# Fitting a nanobody to ribonuclease HII

An asparagine sits in a tiny loop on the surface of ribonuclease HII from Mannheimia succiniciproducens, with hydrophobic helix residues on either side. This mixed patch is where the nanobody variants compared here meet their target. The structures and all verdicts on binding come from computation, with no experiment behind them.

Target sequence: MAEFEYPQGFELIAGVDEVGRGPLVGAVVTAAVILDPNNPIDGLTDSKKLSEKKREKLAEEIKQKALAWALGRAEPEEIDALNILQATMLAMQRAIKNLKIQPHFVLIDGNRIPQLAIPAQAVVKGDSLVAEISAASIIAKVSRDHEMEVLDKQYPQYEFAKHKGYPTKVHLAKLAEFGVLPQHRRSFSPVRKLLENE

Starting nanobody: QVQLVESGGGLVQAGGSLRLSCAASGRTSSIDNMAWFRRAPGKEREFVAAISFRLRTTYYTDSVKGRFTISRDHAKNTVSLQMNSLRPEDTAVYYCAAIFKSDDEETPQASWGQGTRVTVSA

The predicted pose of the binder on its target:
């Protein structure tokens, strides 16, 4: 397994990741994180195994120890207007713009980068390879899961806290029974087909 | 293979109006949405407005809501951006984008025009 080689000559490197490309509801959420080499955080690249509670603890540690972190988002209306790829790129730009410290280089999870004024590199499976991307993944995940908990309280019949908006059997059954909400992504197939057939 | 040509840019005084046009040609039947983006000097490209053909809805970024109107002329295969009450901060190169249907595993890249310059003088 090859280790990730960081770009040389850059002091401030941000990691960026998104959460929520697949759900039928809510925003796609992104995060950008610049880590502090003087305040290391253990266990970032192993975060996929963490329980929800441990992930929340790690997110708080990241917020306390990072040099900078920020969130970005794109709303369901923007996803419908732009598609999920372009909306995700927009949300990544917003996360980077919202950083209080400007990075010198940006490492982005996946195989695409948004249009940026600073150097950037895509890293496939970067949340497993790059500490900054893993930290961004954790921050975004915890934030979006919280948004689903808030939505669950507003519309408990849909059970958003359980499925986080993904197209599970439960979510699809609740859509058929209770209908489409304003927060649903009308351009996504299961939602669009329901609107066309009712 | 979609080609987009923007027109209608120019110099206008603050408070004035301009109408941008975007003509689409080629395999236009696959377009789900058309959008306008802009890039101000020294800044990254930002979203301005979009129109969804299938959903029959429009969306605007907050800074232009109430001043800009996106519309479609289906017969001419064009999308327009009516820009009223223009401000110096609206100065930018305006780009038209065609956005295609997104499938589960792969999302096609948008097609972009070359841009048309809008300059709003104080």
């Amino acid at each position: 397994m090859a280790e990730f080689e960081y770009p040389q000559g850059f002091e401030l490197i941000a990691g960026v990741d998104e959460v929520g490309r697949g759900p039928l509801v809510g925003a796609v959420v992104t995060a950008a994180v610049i880590l502090d080499p003087n305040n290391p955080i253990d266990g970032l690249t192993d975060s996929k195994k963490l329980s929800e509670k441990k992930r929340e603890k790690l997110a708080e540690e990241i917020k306390q120890k990072a040099l900078a972190w920020a969130l970005g988002r794109a709303e369901p209306e923007e996803i419908d207007a732009l598609n999920i790829l372009q909306a995700t790129m927009l949300a990544m730009q917003r996360a980077i713009k919202n950083l209080k410290i400007q990075p010198h280089f940006v490492l982005i999870d996946g195989n695409r980068i948004p249009q940026l004024a600073i150097p950037a590199q895509a890293v496939v499976k970067g949340d497993s390879l790059v500490a900054e991307i893993s930290a961004a993944s954790i921050i975004a995940k915890v934030s979006r899961d919280h948004e689903m908990e808030v939505l669950d309280k507003q519309y408990p019949q849909y059970e958003f806290a359980k499925h986080k908006g993904y197209p599970t059997k439960v979510h699809l059954a609740k859509l058929a029974e209770f209908g489409v909400l304003p927060q649903h992504r009308r351009s996504f197939s299961p939602v669009r087909k329901l609107l066309e057939n009712e | 293979q979609v080609q987009l040509v923007e027109s209608g840019g120019g110099l206008v005084q603050a408070g004035g109006s301009l109408r941008l046009s975007c003509a689409a040609s080629g395999r236009t039947s696959s377009i789900d949405n058309m959008a306008w983006f802009r890039r101000a000097p020294g800044k990254e490209r930002e979203f301005v407005a979009a129109i969804s053909f299938r959903l029959r809805t429009t969306y605007y970024t907050d800074s232009v809501k109430g001043r800009f109107t996106i519309s479609r002329d289906h017969a001419k295969n064009t999308v327009s951006l009516q820009m009223n009450s223009l401000r110096p901060e609206d100065t930018a190169v305006y780009y038209c984008a065609a956005i295609f249907k997104s499938d589960d595993e792969e999302t096609p890249q948008a097609s972009w025009g070359q841009g048309t310059r809008v300059t709003v003088s104080a």

That asparagine is the target's Asn83. At the start, the binder's Ile99 rests against it and its neighbor Leu82, while the binder's framework residues Phe37 and Phe47 also cover Leu82. Each trial modifies the running best and is compared with it.

## CDR3 beside the target's Asn83

Trial 1 makes two changes in the binder's CDR3 loop, K101F and P108E. Lys101 has no steady partner, and Pro108 only grazes the target's Asn83 and Leu85. The variant is predicted to bind far better, and both changes carry forward.

Phe101 lies against the target's Asp80, Asn83 and Ser187, while Glu108 finds no lasting contact. The backbones of binder residues Phe100 and Gln109 gain hydrogen bonds to Asn83, though Thr107 leaves the target's Leu85. The ring may fill an empty surface, and removing proline may let the loop resettle, but this trial cannot separate the two.

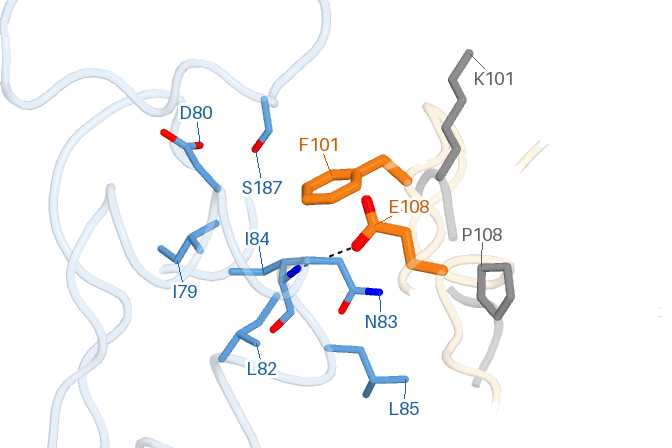
K101F and P108E near the target's Asp80, Asn83, Leu85 and Ser187, with old side chains gray, new ones orange and target residues blue. Dashes in these pictures mark polar contacts in a single prediction; a bond that most other predictions lack is treated as absent in the text.

## CDR1 and the target backbone

Trial 2 tries N33L in CDR1, where Asn33 hydrogen bonds to the backbone of the target's Asp80 and Ala81. The result is expected to be a far weaker binder and is set aside. The model cannot place it reliably on the target. Leucine is close to asparagine in size, but its side chain cannot form hydrogen bonds, which probably explains the loss.

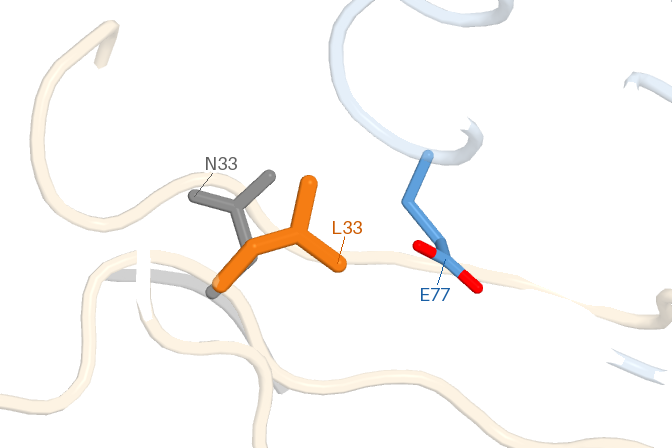
N33L near the target's Glu77, with the old binder laid onto the new pose.

Trial 3 replaces the same backbone-bonding asparagine through N33Y. It underperforms by a wide margin in silico, so Asn33 stays. Again no trustworthy pose emerges. Tyrosine can donate a hydrogen bond, but from the far end of a bulky ring, which suggests that this spot needs a polar group on a short side chain.

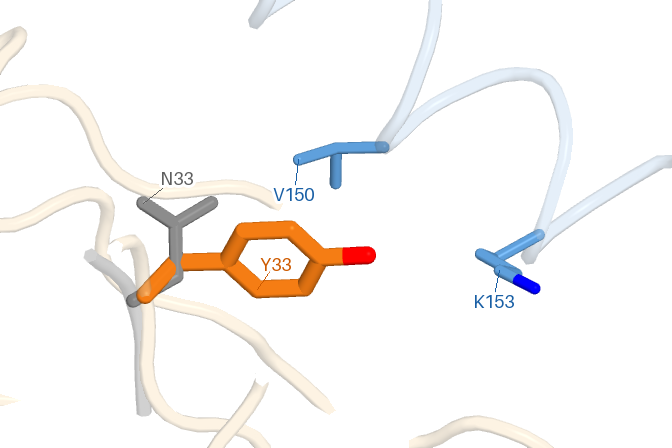
N33Y near the target's Val150 and Lys153, with the old binder laid onto the new pose.

## CDR2 and CDR3 around the target's Ser187

Trial 4 pairs F101Y with Q109S. Phe101 touches the target's Asp80, Asn83 and Ser187, and Gln109 bonds to Asn83 through its backbone. The pair is computed to be unfavorable and is dropped.

Tyr101 contacts the target's Ser187 and Phe188, giving up Asp80 and Asn83. Ser109 keeps the backbone bond, touches the target's Leu85 and hydrogen bonds to Gln86. The added hydroxyl may push the ring out of position, although this pair alone cannot assign the blame.

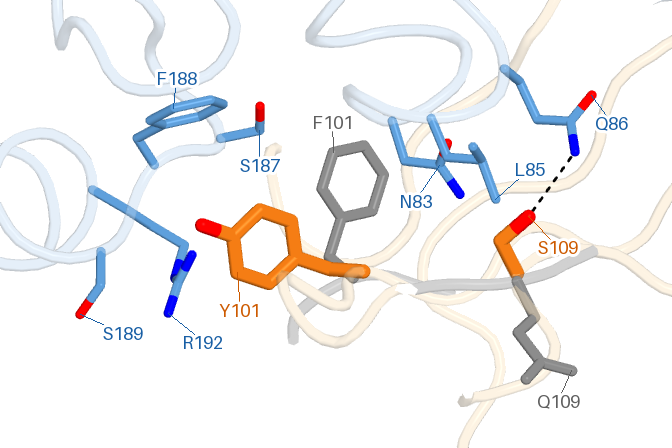
F101Y and Q109S with the target's Asn83, Leu85, Gln86, Ser187 and Phe188.

Trial 5 combines R54K and F101Q. In CDR2, Arg54 forms a salt bridge with the target's Glu196 and lies against the like-charged Arg192, while Phe101 occupies its patch beside Asn83. By the model, this variant is less likely to bind, and the running best stands.

Lys54 hardly reaches Glu196, and Gln101 only brushes the target's Leu82, Asn83 and Ser187. Looser contact at either position could account for the decline.

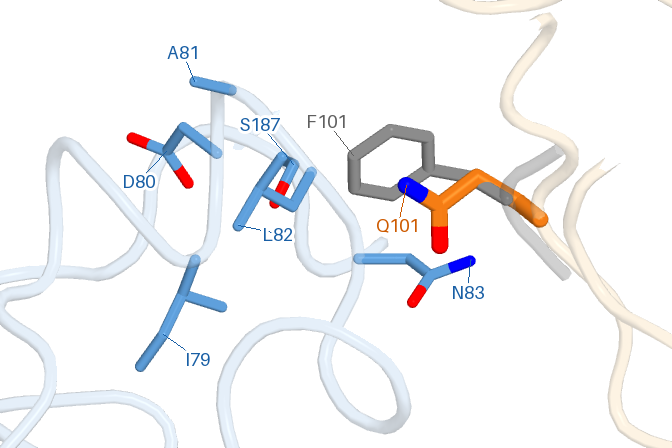
F101Q with the target's Asp80, Leu82, Asn83 and Ser187.

Trial 6 introduces L55Q and E105W. The binder's Leu55 leans on the target's Asp80 and Arg186, and Glu105 just reaches the target's Arg21. Predicted binding is about the same, and neither change is kept.

Gln55 has no stable partner, and the binder's Arg54 loses its contacts. Meanwhile Trp105 settles against Arg21, and the binder's Asp103 hydrogen bonds to the target's Ser189. Gains and losses may cancel, or these positions may matter little.

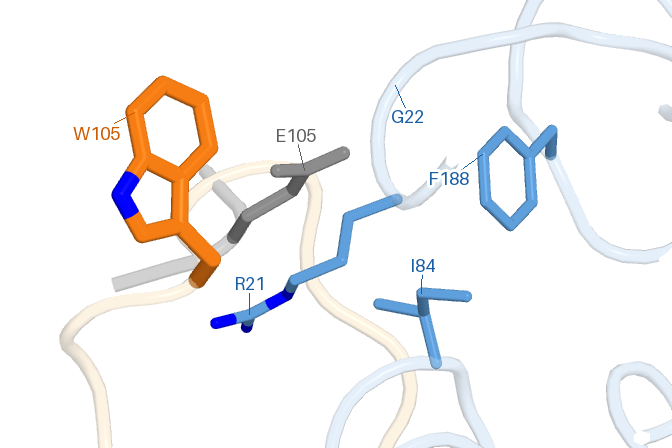
E105W with the target's Arg21, Gly22, Ile84 and Phe188.

Trial 7 makes F101E alone, replacing the ring that covers the target's Asp80, Asn83 and Ser187. This design is predicted to bind far worse, so Phe101 remains.

Glu101 forms a salt bridge with the target's Arg192, but the ring's packing is gone. So are the contact of binder Phe37 with Leu82 and the backbone bond from Gln109 to Asn83. A carboxylate is probably a poor neighbor for Asp80, and the new charge pair does not appear to repay the lost packing.

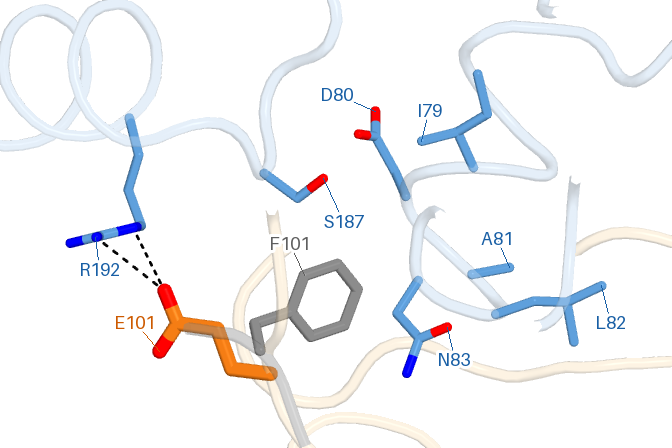
F101E with the target's Asp80, Asn83, Ser187 and Arg192.

## CDR3 along the target's Leu85 and Gln86

Trial 8 tests A110H, at a binder alanine that touches the target's Gln86. The change is computed to be roughly neutral and is not retained. His110 keeps that contact and adds hydrogen bonds to the target's Asn83 and the backbone of Leu82. Framework contacts with the target's Gln93 and Leu116 disappear, possibly offsetting the gain.

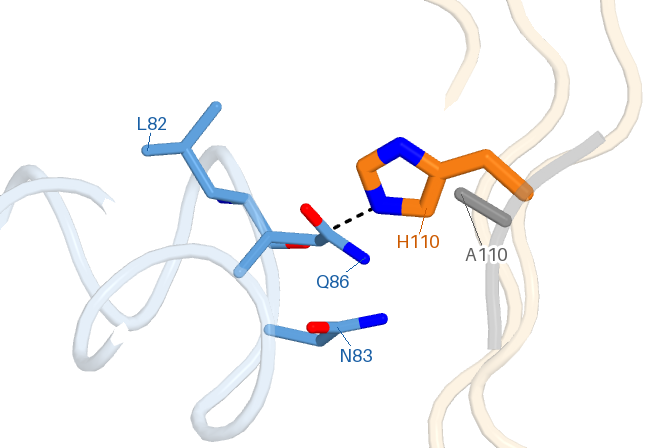
A110H with the target's Leu82, Asn83 and Gln86.

Trial 9 applies E108S to a binder glutamate with no consistent contact. The variant performs about equally in silico, and Glu108 stays. Ser108 does rest against the target's Asn83, but the tie suggests that a negative charge is not essential here.

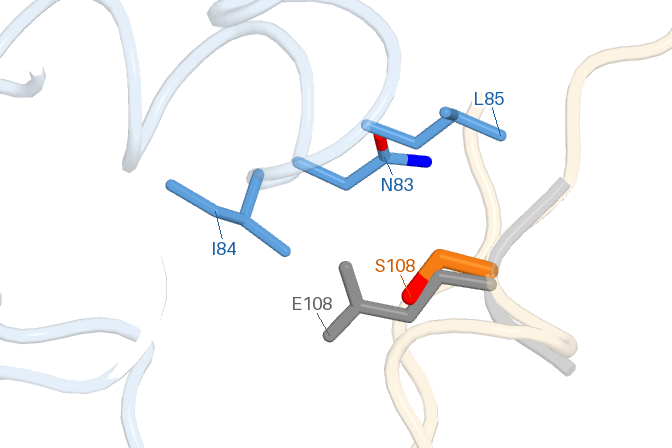
E108S with the target's Asn83, Ile84 and Leu85.

Trial 10 makes Q109S by itself, at the glutamine whose backbone bonds to the target's Asn83. It is expected to be a slightly stronger binder and becomes the running best.

Ser109 preserves that bond, meets the target's Leu85 and hydrogen bonds to Gln86, so a short polar side chain seems to suit this helix. Since Q109S is mildly favorable alone, F101Y is the likely cause of the decline in trial 4.

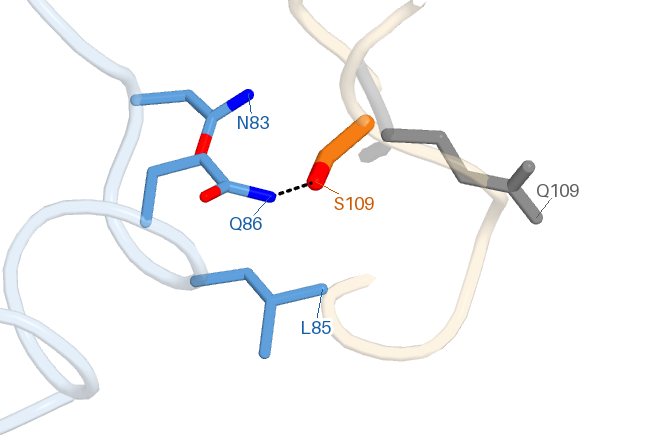
Q109S with the target's Asn83, Leu85 and Gln86.

## The charged rim

Trial 11 joins R54E with F101T. The binder's Arg54 lies against the target's Arg192 despite their shared positive charge, and Phe101 still covers Asp80, Asn83 and Ser187. The model rates this variant far less likely to bind, and it is discarded.

Glu54 makes a salt bridge with Arg192 but now sits near the target's Glu196, trading one repulsion for another. Thr101 holds no steady contact. Losing the ring is a plausible cause, given trial 7, though R54E is never tested alone.

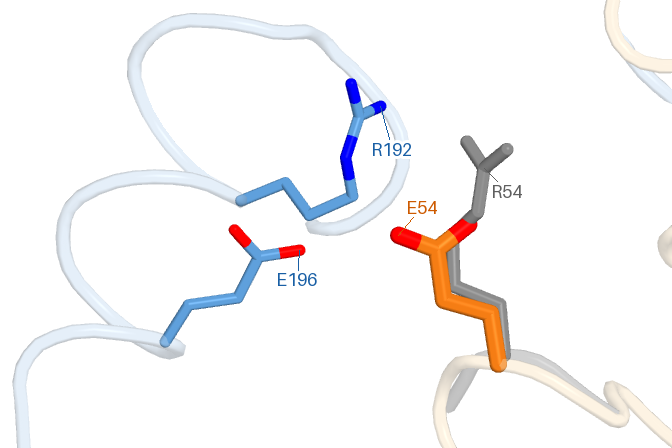
R54E with the target's Arg192 and Glu196.

Trial 12 makes E105P in CDR3. In the current running best, Glu105 forms a salt bridge with the target's Arg21. The proline variant outperforms it in silico and carries forward.

Pro105 only skims the target's Arg21 and Ile84. The binder's Glu108 now contacts Asn83 and hydrogen bonds to the backbone of Ile84, while Ser109 lets go of Leu85 and Gln86. Proline's own contacts do not explain the gain. Its restricted backbone may favor a loop shape that fits around Asn83.

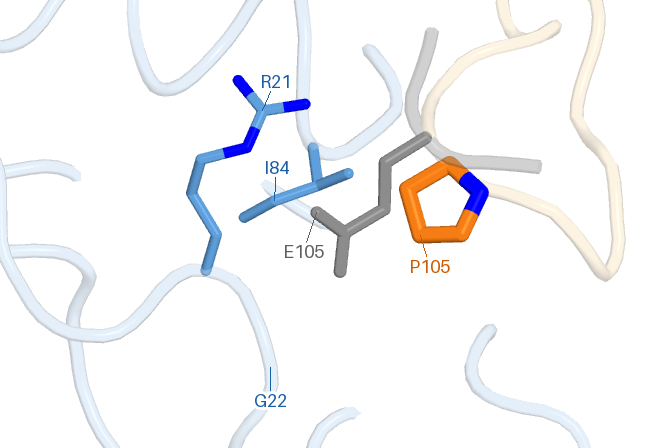
E105P with the target's Arg21, Gly22 and Ile84.

## Around the target's Ala81 and Leu82

Trial 13 tries T57S in CDR2, where Thr57 makes no sustained contact. Predicted binding hardly moves, and threonine is retained. Ser57 also stays clear of the target, so the missing methyl group probably matters little, despite some reshuffled contacts elsewhere.

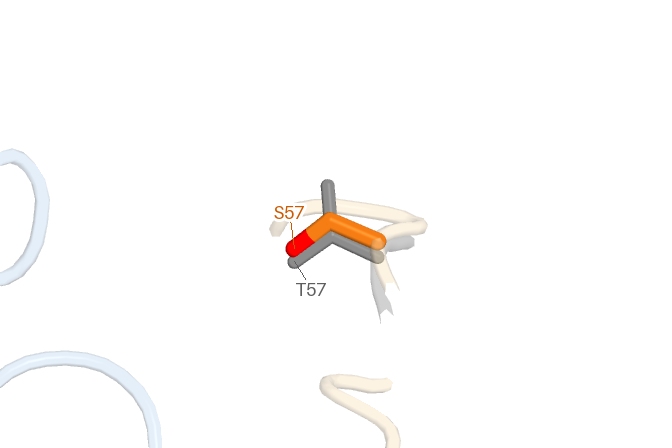
T57S, with no target residue close enough to be drawn.

Trial 14 makes I99L, at the CDR3 residue resting on the target's Leu82 and Asn83. The variant is expected to bind about as well, and Ile99 stays. Leu99 keeps Leu82 but loses Asn83, suggesting that either hydrophobic shape is adequate.

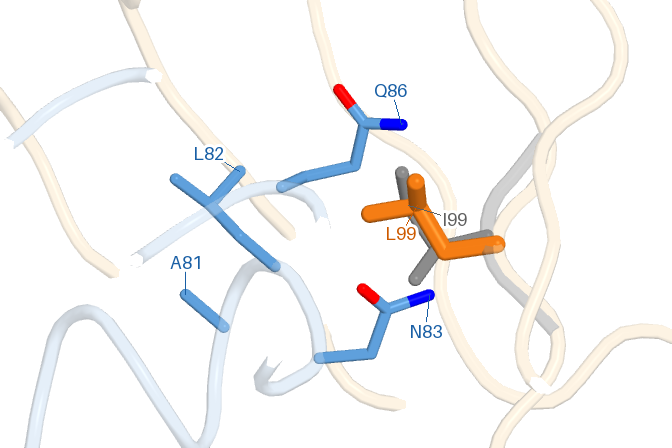
I99L with the target's Ala81, Leu82, Asn83 and Gln86.

Trial 15 combines N33R and A50W. The binder's Asn33 bonds to the backbone of the target's Asp80 and Ala81, and Ala50 in CDR2 sits against Ala81. The pair is computed to be strongly unfavorable, and neither change is adopted.

No dependable pose is found, leaving no contacts to interpret. Both replacements are much larger and may crowd the helix. The other substitutions of Asn33 are damaging on their own, so the tryptophan's share is unknown.

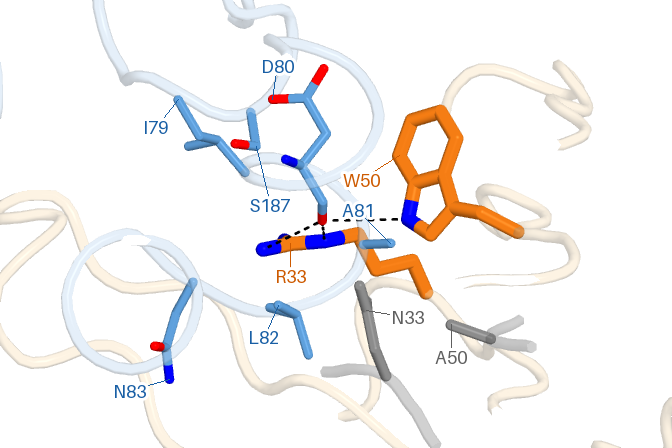
N33R and A50W with the target's Asp80, Ala81, Leu82 and Asn83.

## The whole interface

The best design of the series carries K101F, E105P, P108E and Q109S. It is predicted to bind far better than the start, and its interface is modelled with confidence.

Final nanobody: QVQLVESGGGLVQAGGSLRLSCAASGRTSSIDNMAWFRRAPGKEREFVAAISFRLRTTYYTDSVKGRFTISRDHAKNTVSLQMNSLRPEDTAVYYCAAIFFSDDPETESASWGQGTRVTVSA

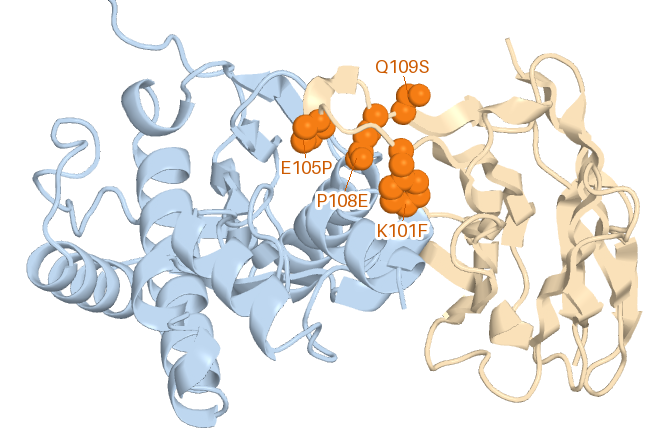
The final complex, with the target pale blue, the binder pale orange and side chains that differ from the start as orange spheres.

The predictions favor a binder that closely surrounds the target's stretch from Asp80 to Gln86. The clearest preferences are asparagine at binder position 33, bonding to the target backbone, and phenylalanine at 101, covering Asp80, Asn83 and Ser187. The binder's Phe37, Phe47 and an isoleucine or leucine at 99 give the target's Leu82 hydrophobic company, although those two phenylalanines are never varied.

In CDR3, the favored designs offer backbone hydrogen bonds to Asn83 from positions 100 and 109, with proline at 105 and a slight preference for serine at 109. Positions 57, 108 and 110 tolerate the single changes tried. The predictions argue against hydrophobic or bulky residues at 33, against polar or charged replacements at 101, probably including tyrosine, and against giving up central packing for a salt bridge at the rim.